A binder for this site on 5-carboxymethyl-2-hydroxymuconate isomerase from Shewanella had to cover methionine, valine and proline side chains while accommodating the polar and charged groups among them, on a surface made partly of helix and partly of loop. The starting point was a 63-residue minibinder that met this surface with two helices.

Target sequence: MPHFIVDCSEEILVSHSVETILKYLHQVANNTKLFDESDIKVRINPFKTFLVGNKKQPFIHVFAHIMEGRTDEEKTNLSTLMVKRLSMMFPVVEYISMNIVDFNKTGYVNLVLLHAEAEQKKVITTPVGEKPETVKEGTAAVEATQVEPASTSQGSTKGTA

Starting binder sequence: NPELDELHRQFGEAMQAMMDLQDAFDNSGDKSEQARADFRSRYAALKAEGVSLQRQIMILKSQ

In silico complex, binder last:
């Protein structure tokens, strides 16, 4: 499920296309092996108006949202690799940064999770022998048989990353 | 634009050289002060080249 959202000053797009930037971010994220490649989402927001230190200076910031369960070391490695790659792509930009925020498994929902909950309800009310579906997007989000019909399962998940 | 194409090519080589230098240092068993100083010096030179090339690209595209 990881989302990598780039906020940047728009003039950086002069030296690299949006497609090239997003491709490099995807490759860095994928090469960590922390995520299923098909789940990686990258996008960019260029700004026309901005200030850095009360001046119009170029900047790049990456907001990363990942499912909980990765270690601090894994997160620091991911952000280090991203910032290093961006610094090489944009040597004129001094202000390059990234933060990582965990999503709690509780309260996160996507269509794959909805399918998994529907299949669990069938298992409860149907004969044994039907295969449960695994959640493909955000594999770390659904690694165990989760209790449905959780209106809100606010408990921490015990799944691994 | 052949001038712009050549600048992009040169910048791509400088970017690749920075990545290769970083990888070589990261994978090296030598993390002595001398090795770190050598790495910083080489990386700074490549970065200065990258800055110059990227600025020329930006100027050319603003015309």
């Amino acid at each position: 499920m990881p989302h990598f959202i780039v906020d940047c000053s728009e003039e950086i797009l002069v030296s690299h296309s949006v497609e090239t930037i997003l491709k490099y971010l995807h490759q860095v994220a994928n090469n960590t092996k922390l995520f299923d490649e098909s789940d990686i989402k990258v996008r960019i927001n260029p700004f026309k108006t901005f200030l850095v230190g009360n001046k119009k200076q170029p900047f790049i910031h990456v907001f990363a949202h990942i499912m909980e369960g990765r270690t601090d070391e894994e997160k620091t490695n991911l952000s280090t690799l991203m910032v290093k790659r961006l610094s090489m792509m944009f040597p004129v930009v001094e202000y390059i940064s990234m933060n990582i925020v965990d999503f709690n498994k509780t309260g996160y929902v996507n269509l794959v999770l909805l399918h998994a909950e529907a299949e669990q309800k069938k298992v409860i009310t149907t004969p044994v022998g039907e295969k449960p579906e695994t959640v493909k997007e955000g594999t770390a989000a659904v690694e165990a048989t989760q209790v449905e019909p959780a209106s809100t399962s606010q408990g921490s998940t015990k799944g691994t990353a | 634009n052949p001038e712009l194409d050549e600048l992009h090519r040169q910048f791509g080589e400088a970017m690749q050289a920075m990545m290769d230098l970083q990888d070589a240092f990261d994978n090296s068993g030598d993390k002595s002060e001398q090795a770190r100083a050598d790495f910083r010096s080489r990386y700074a030179a490549l970065k200065a080249e990258g800055v110059s090339l990227q600025r020329q690209i930006m100027i050319l595209k603003s015309q």

None of these binders was made or tested, and all structures and binding effects are predictions. At the start, the binder's first helix lay across target His16, Tyr24, Arg85, Met88 and Met89, while its second reached the target loops carrying Val14, Ser15, Pro91 and Val92. Each design was built from and compared with the working design, meaning the best one up to that point.

G50P put proline in the binder's second helix, where Gly50 had only grazed target Pro91. The design scored far below the starting binder and had no reliable binding pose. Proline lacks the amide hydrogen that a helical backbone uses, so it probably distorted the helix.

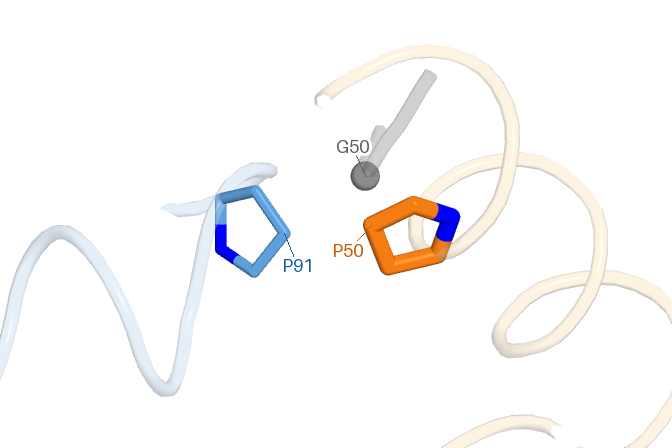
G50P beside target Pro91, with the old residue in gray, the new one in orange and the target in blue. In every panel, a dashed line is a polar contact in that particular model; only those that persist from model to model count as bonds in the text.

M15L/G50A changed binder Met15, which rested against target Tyr24, Met88 and Met89, along with the glycine near target Pro91. Predicted affinity was much lower. The binder could not be placed with confidence, and although branched leucine may have fitted less well than flexible methionine, the two effects could not be separated.

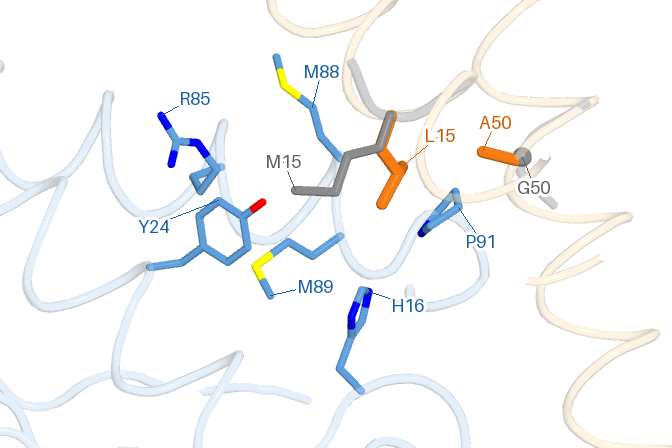
M15L/G50A with target Tyr24, Met88, Met89 and Pro91.

In M19I, isoleucine replaced a first-helix methionine lying against target Arg85 and Met88. Predicted affinity was essentially unchanged, and the substitution was not kept. Isoleucine reached the same two partners, which suggested that either nonpolar side chain could serve.

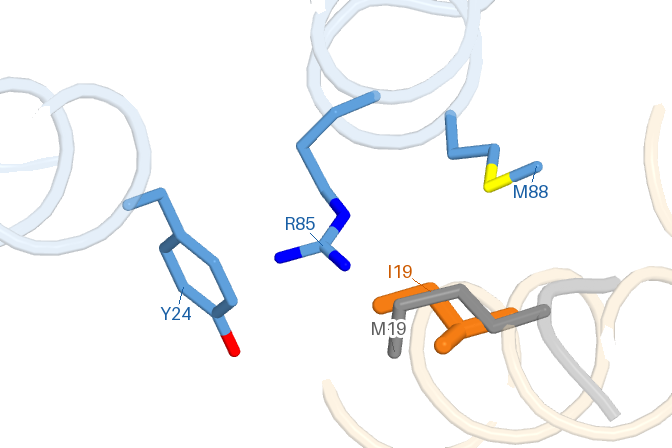
M19I with target Tyr24, Arg85 and Met88.

I57A/M58H altered the far end of the binder's second helix, where Ile57 brushed target Val14 and Ser15 and Met58 leaned on Val14. This was a far poorer predicted binder, with no dependable pose. Losing nonpolar cover for the valine was a plausible cause, though neither substitution was isolated.

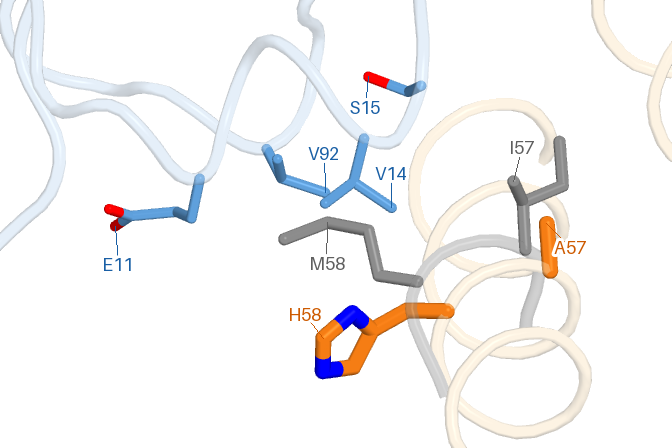
I57A/M58H with target Glu11, Val14, Ser15 and Val92.

F11L exchanged binder Phe11, whose ring met target His16, Met89 and Pro91, for leucine. The predicted effect was negative. Leucine only skimmed target Ser15, His16 and Pro91, apparently too small to fill the ring's space. Binder His8 gained a hydrogen bond to the backbone of target Val14, while binder Lys61 lost one there.

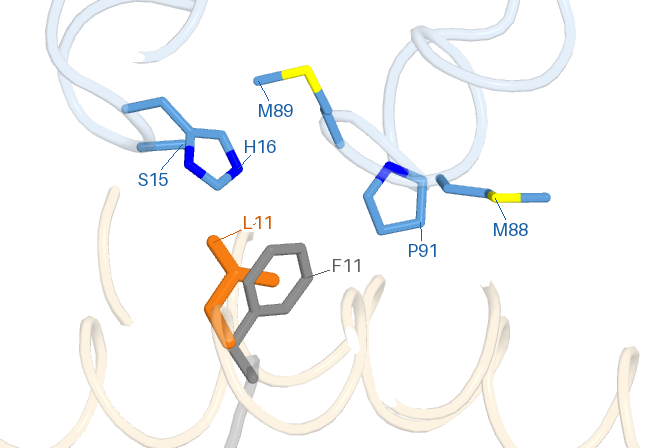
F11L with target Ser15, His16, Met89 and Pro91.

I57F placed an aromatic ring at binder position 57, where isoleucine lightly touched target Val14 and Ser15. It scored far below the working design. No convincing pose emerged, perhaps because the ring was too bulky to sit beside that loop.

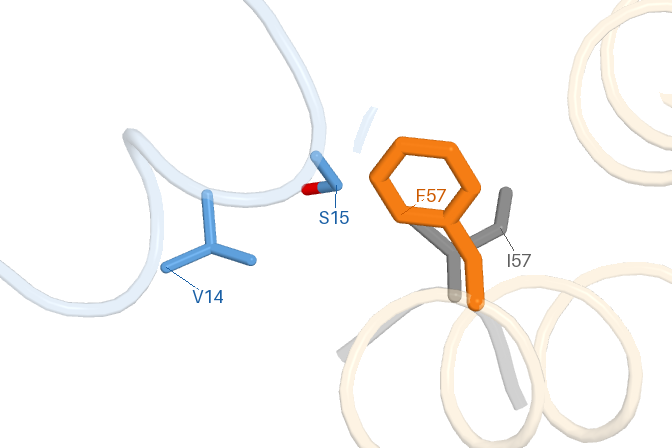
I57F with target Val14 and Ser15.

M15F put phenylalanine in place of the binder methionine that contacted target Tyr24, Met88 and Met89. Predicted affinity was higher, and this became the working design. Phe15 kept those partners and added target His16 and Arg85, so a broad, rigid ring probably filled this patch more completely. The gain came even though binder Met19 shifted from target Met88 to Tyr24 and binder Lys61 lost its hydrogen bond to the target backbone.

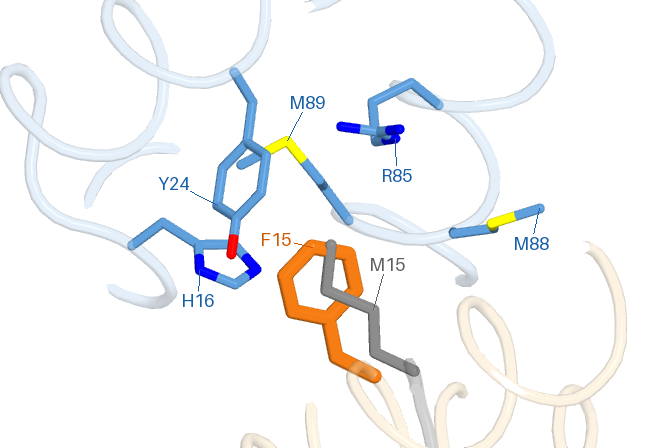
M15F with target His16, Tyr24, Arg85, Met88 and Met89.

M19E introduced a negative charge at binder Met19, which now lay against target Tyr24 and Arg85. The predicted effect was strongly negative. Glutamate formed a salt bridge with Arg85 but gave up the tyrosine contact. In this setting, the ion pair may not have repaid the lost packing and the cost of stripping water from a carboxylate.

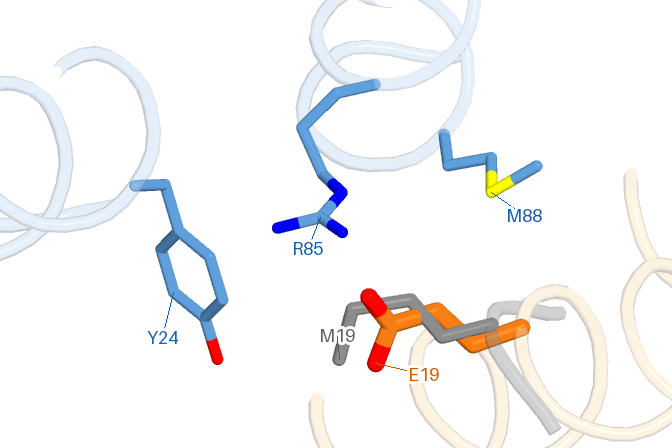
M19E with target Tyr24, Arg85 and Met88.

F11W enlarged the ring of binder Phe11, then in contact with target Ser15, His16 and Pro91. The result was a much poorer predicted binder. Tryptophan met target His16, Met89 and Pro91, but binder Gln54 lost its contact with target Phe90 and its hydrogen bond to the Val92 backbone. The larger ring seemed to disturb the seating of the neighboring helix.

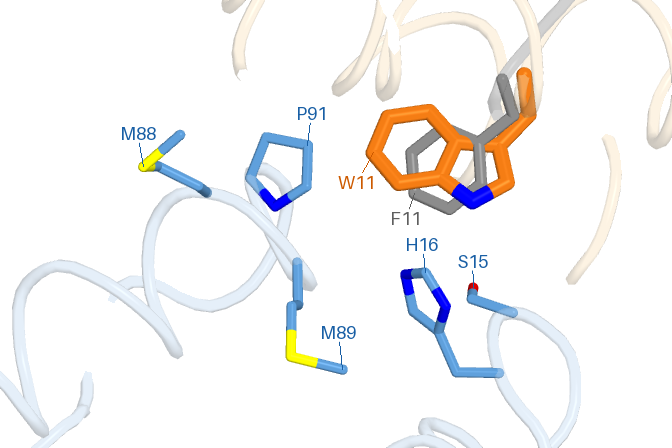
F11W with target Ser15, His16, Met89 and Pro91.

G50A, this time alone, added a methyl group to the binder glycine at the edge of target Pro91. The design scored below the working design. Alanine settled against Pro91 and binder His8 hydrogen-bonded to the backbone of target Val14, while binder Phe15 lost touch with target Arg85. Even a methyl may have shifted the binder, although the contacts gave no clear explanation.

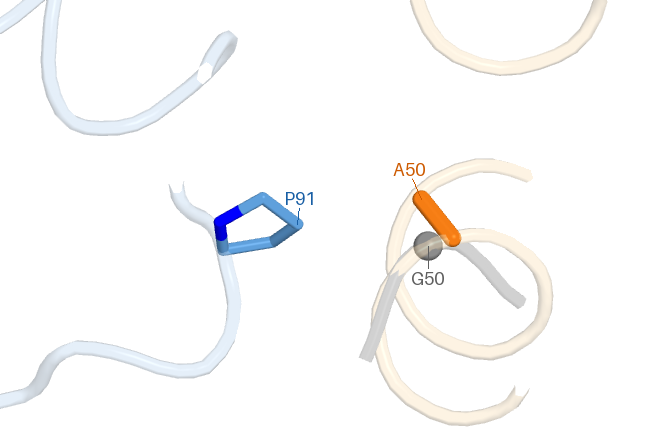
G50A with target Pro91.

Y43N/K61I replaced binder Tyr43, which rested on target Met88, and binder Lys61, which lay along target Val14. Predicted affinity was lower. Ile61 still reached the valine, whereas Asn43 made no lasting contact with the target. Uncovering Met88 was the likelier cause, but the substitutions were only examined together.

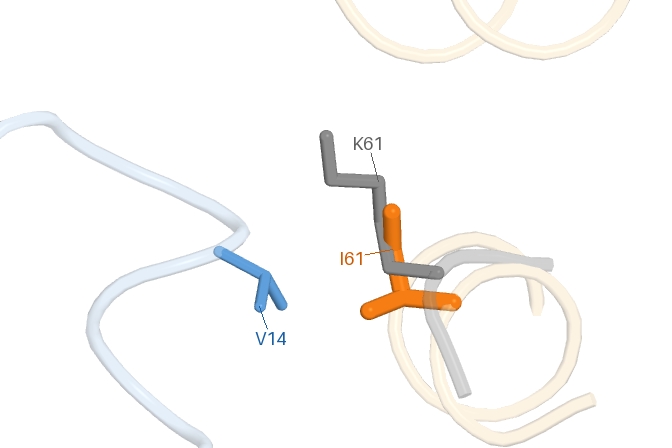
K61I with target Val14.

With I57Y, tyrosine took the place of binder Ile57, by now packed against target Val14. This design scored far below the working design, and its pose was unresolved. As with phenylalanine, there appeared to be too little room for an aromatic ring.

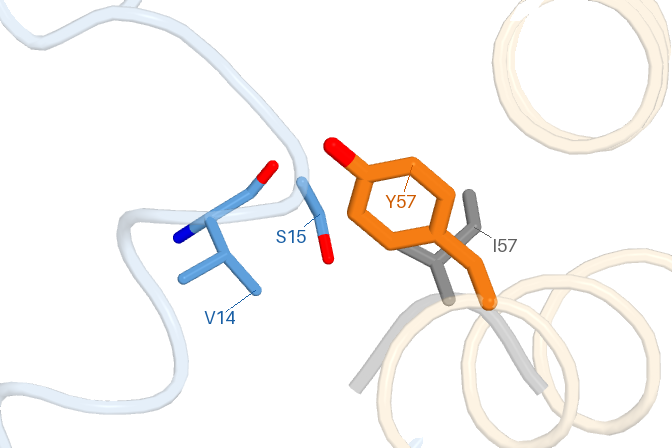
I57Y with target Val14 and Ser15.

M19E/V51A changed binder Met19, next to target Tyr24 and Arg85, and shortened binder Val51, which sat on target Pro91 and Val92. The pair gave a better predicted binder, and both substitutions entered the working design. Glu19 formed the salt bridge with Arg85 and also touched target Met88, while Ala51 retained both loop contacts. Binder Lys47 gained a hydrogen bond to target Ser87 and packing against Pro91, and binder Met58 met target Val14.

Because M19E alone had scored far lower on the same background, V51A made the difference between those two designs. The smaller side chain may have let the second helix settle closer, in a position that suited the glutamate. V51A was never tried alone, so whether Glu19 added anything remained open.

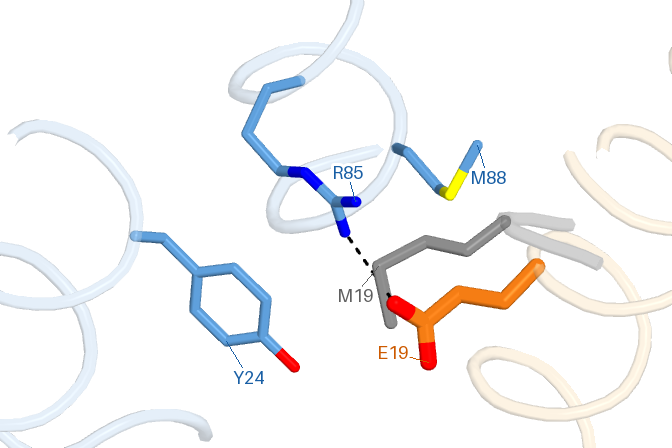
M19E with target Tyr24, Arg85 and Met88.

M58Q/K61Q put glutamines at binder Met58, which touched target Glu11, Val14 and Val92, and binder Lys61, which also touched Val14. Predicted affinity was far lower, and no trustworthy pose was found. The polar amides were probably poor substitutes for methionine and the hydrocarbon stem of lysine, though their separate shares were unknown.

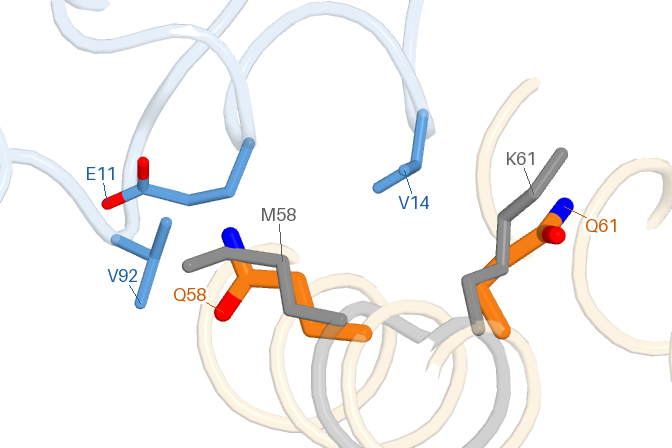
M58Q/K61Q with target Glu11, Val14 and Val92.

Q54H replaced binder Gln54, which nestled among target Ser15, Phe90, Pro91 and Val92 and hydrogen-bonded to the backbone of Met89 and Val92. The predicted effect was large and negative. The binder had no well-defined placement, presumably because a rigid imidazole could not reproduce the amide's hydrogen-bond geometry.

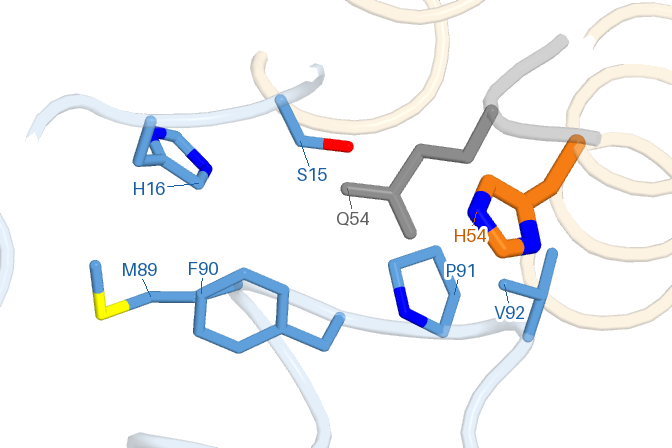
Q54H with target Ser15, Met89, Phe90, Pro91 and Val92.

E19R reversed the charge of binder Glu19, which paired with target Arg85 and touched Met88. The design scored far below the working design and lacked a reliable pose. Repulsion between the two arginines was a likely reason.

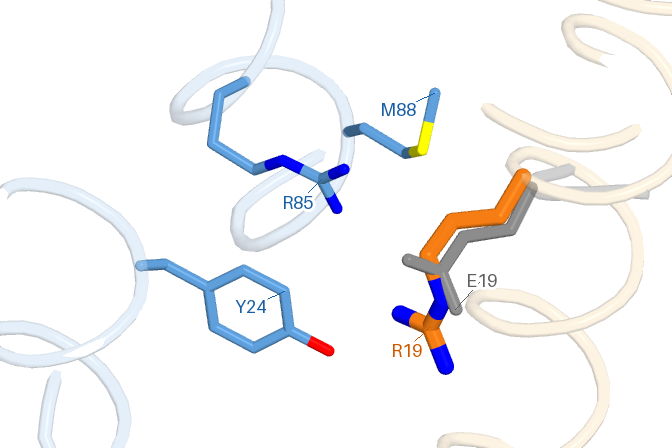
E19R with target Tyr24, Arg85 and Met88.

F15Y added a hydroxyl to binder Phe15, whose ring lay among target His16, Tyr24, Met88 and Met89. It made a much poorer predicted binder. Tyrosine kept only the methionine contacts, binder Phe11 lost target Ser15 and His16, and binder Glu19 lost target Met88. The hydroxyl probably lacked room or a partner and pushed the first helix out of position.

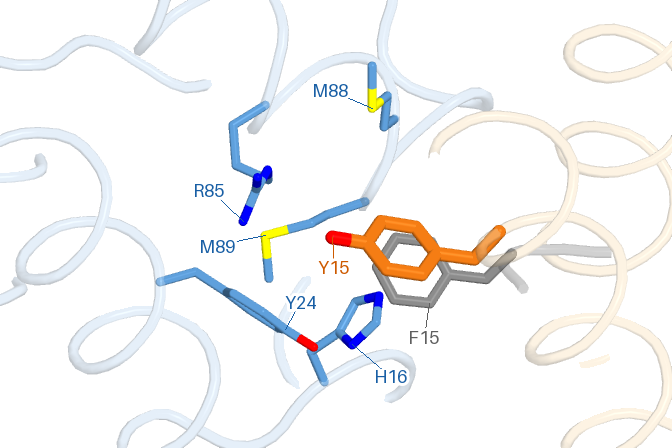
F15Y with target His16, Tyr24, Met88 and Met89.

Q54N took one methylene from binder Gln54, the residue hydrogen-bonded to the backbone of target Met89 and Val92. Predicted affinity was much lower, with no confidently modelled complex. Since asparagine retains the amide, the outcome suggested that reach mattered as well as chemistry.

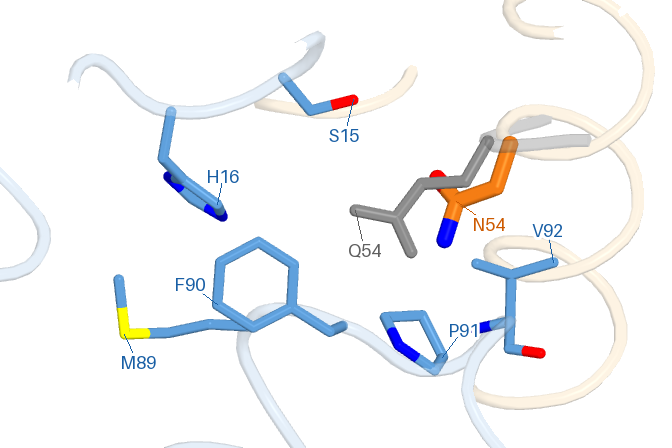
Q54N with target Ser15, Met89, Phe90, Pro91 and Val92.

R55Q/K61M removed two positive charges from the binder, at Arg55 beside target Val92 and at Lys61 beside target Val14. The design scored about level with the working design and was not adopted. Each new side chain kept its valine contact, although binder Met58 lost touch with Val14. Neither charge appeared essential.

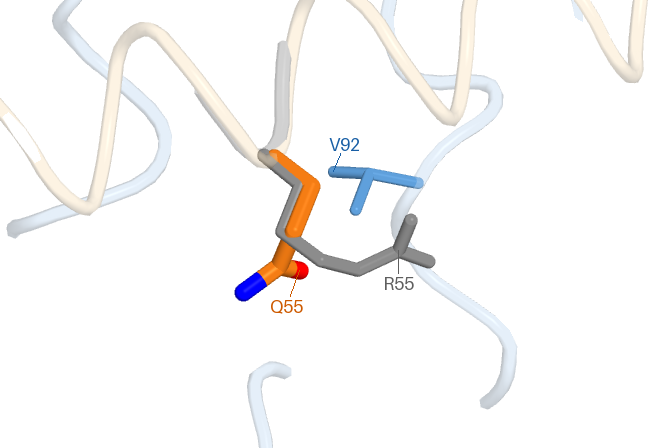
R55Q with target Val92.

The best design overall carried M15F/M19E/V51A. It was a far better predicted binder than the starting sequence, and its interface was modelled with confidence.

Final binder sequence: NPELDELHRQFGEAFQAMEDLQDAFDNSGDKSEQARADFRSRYAALKAEGASLQRQIMILKSQ

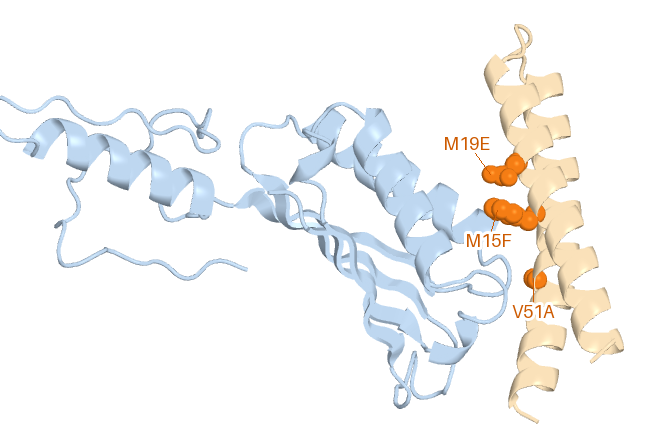
The final complex, with the target in pale blue, the binder in pale orange and the M15F/M19E/V51A side chains as orange spheres.

Taken together, the predictions favored phenylalanine at binder positions 11 and 15, the first against target Ser15, His16 and Pro91 and the second against His16, Tyr24, Met88 and Met89. They also favored glutamine at binder position 54, where its amide reached the target backbone at Met89 and Val92. Small residues suited the approach to target Pro91, with glycine at binder position 50 and alanine at 51. Facing target Arg85, binder position 19 accepted methionine or isoleucine, and glutamate was favored only together with Ala51. At the margins, the preferred design kept binder Tyr43 on target Met88, binder Lys47 hydrogen-bonded to target Ser87, and nonpolar cover from binder Ile57 and Met58 on target Val14.

The binder substitutions that the predictions disfavored were leucine or tryptophan at 11, tyrosine at 15, arginine at 19, proline or alanine at 50, histidine or asparagine at 54, and aromatic rings at 57. Paired substitutions that put a more polar residue at 43 or 58 also lowered predicted affinity.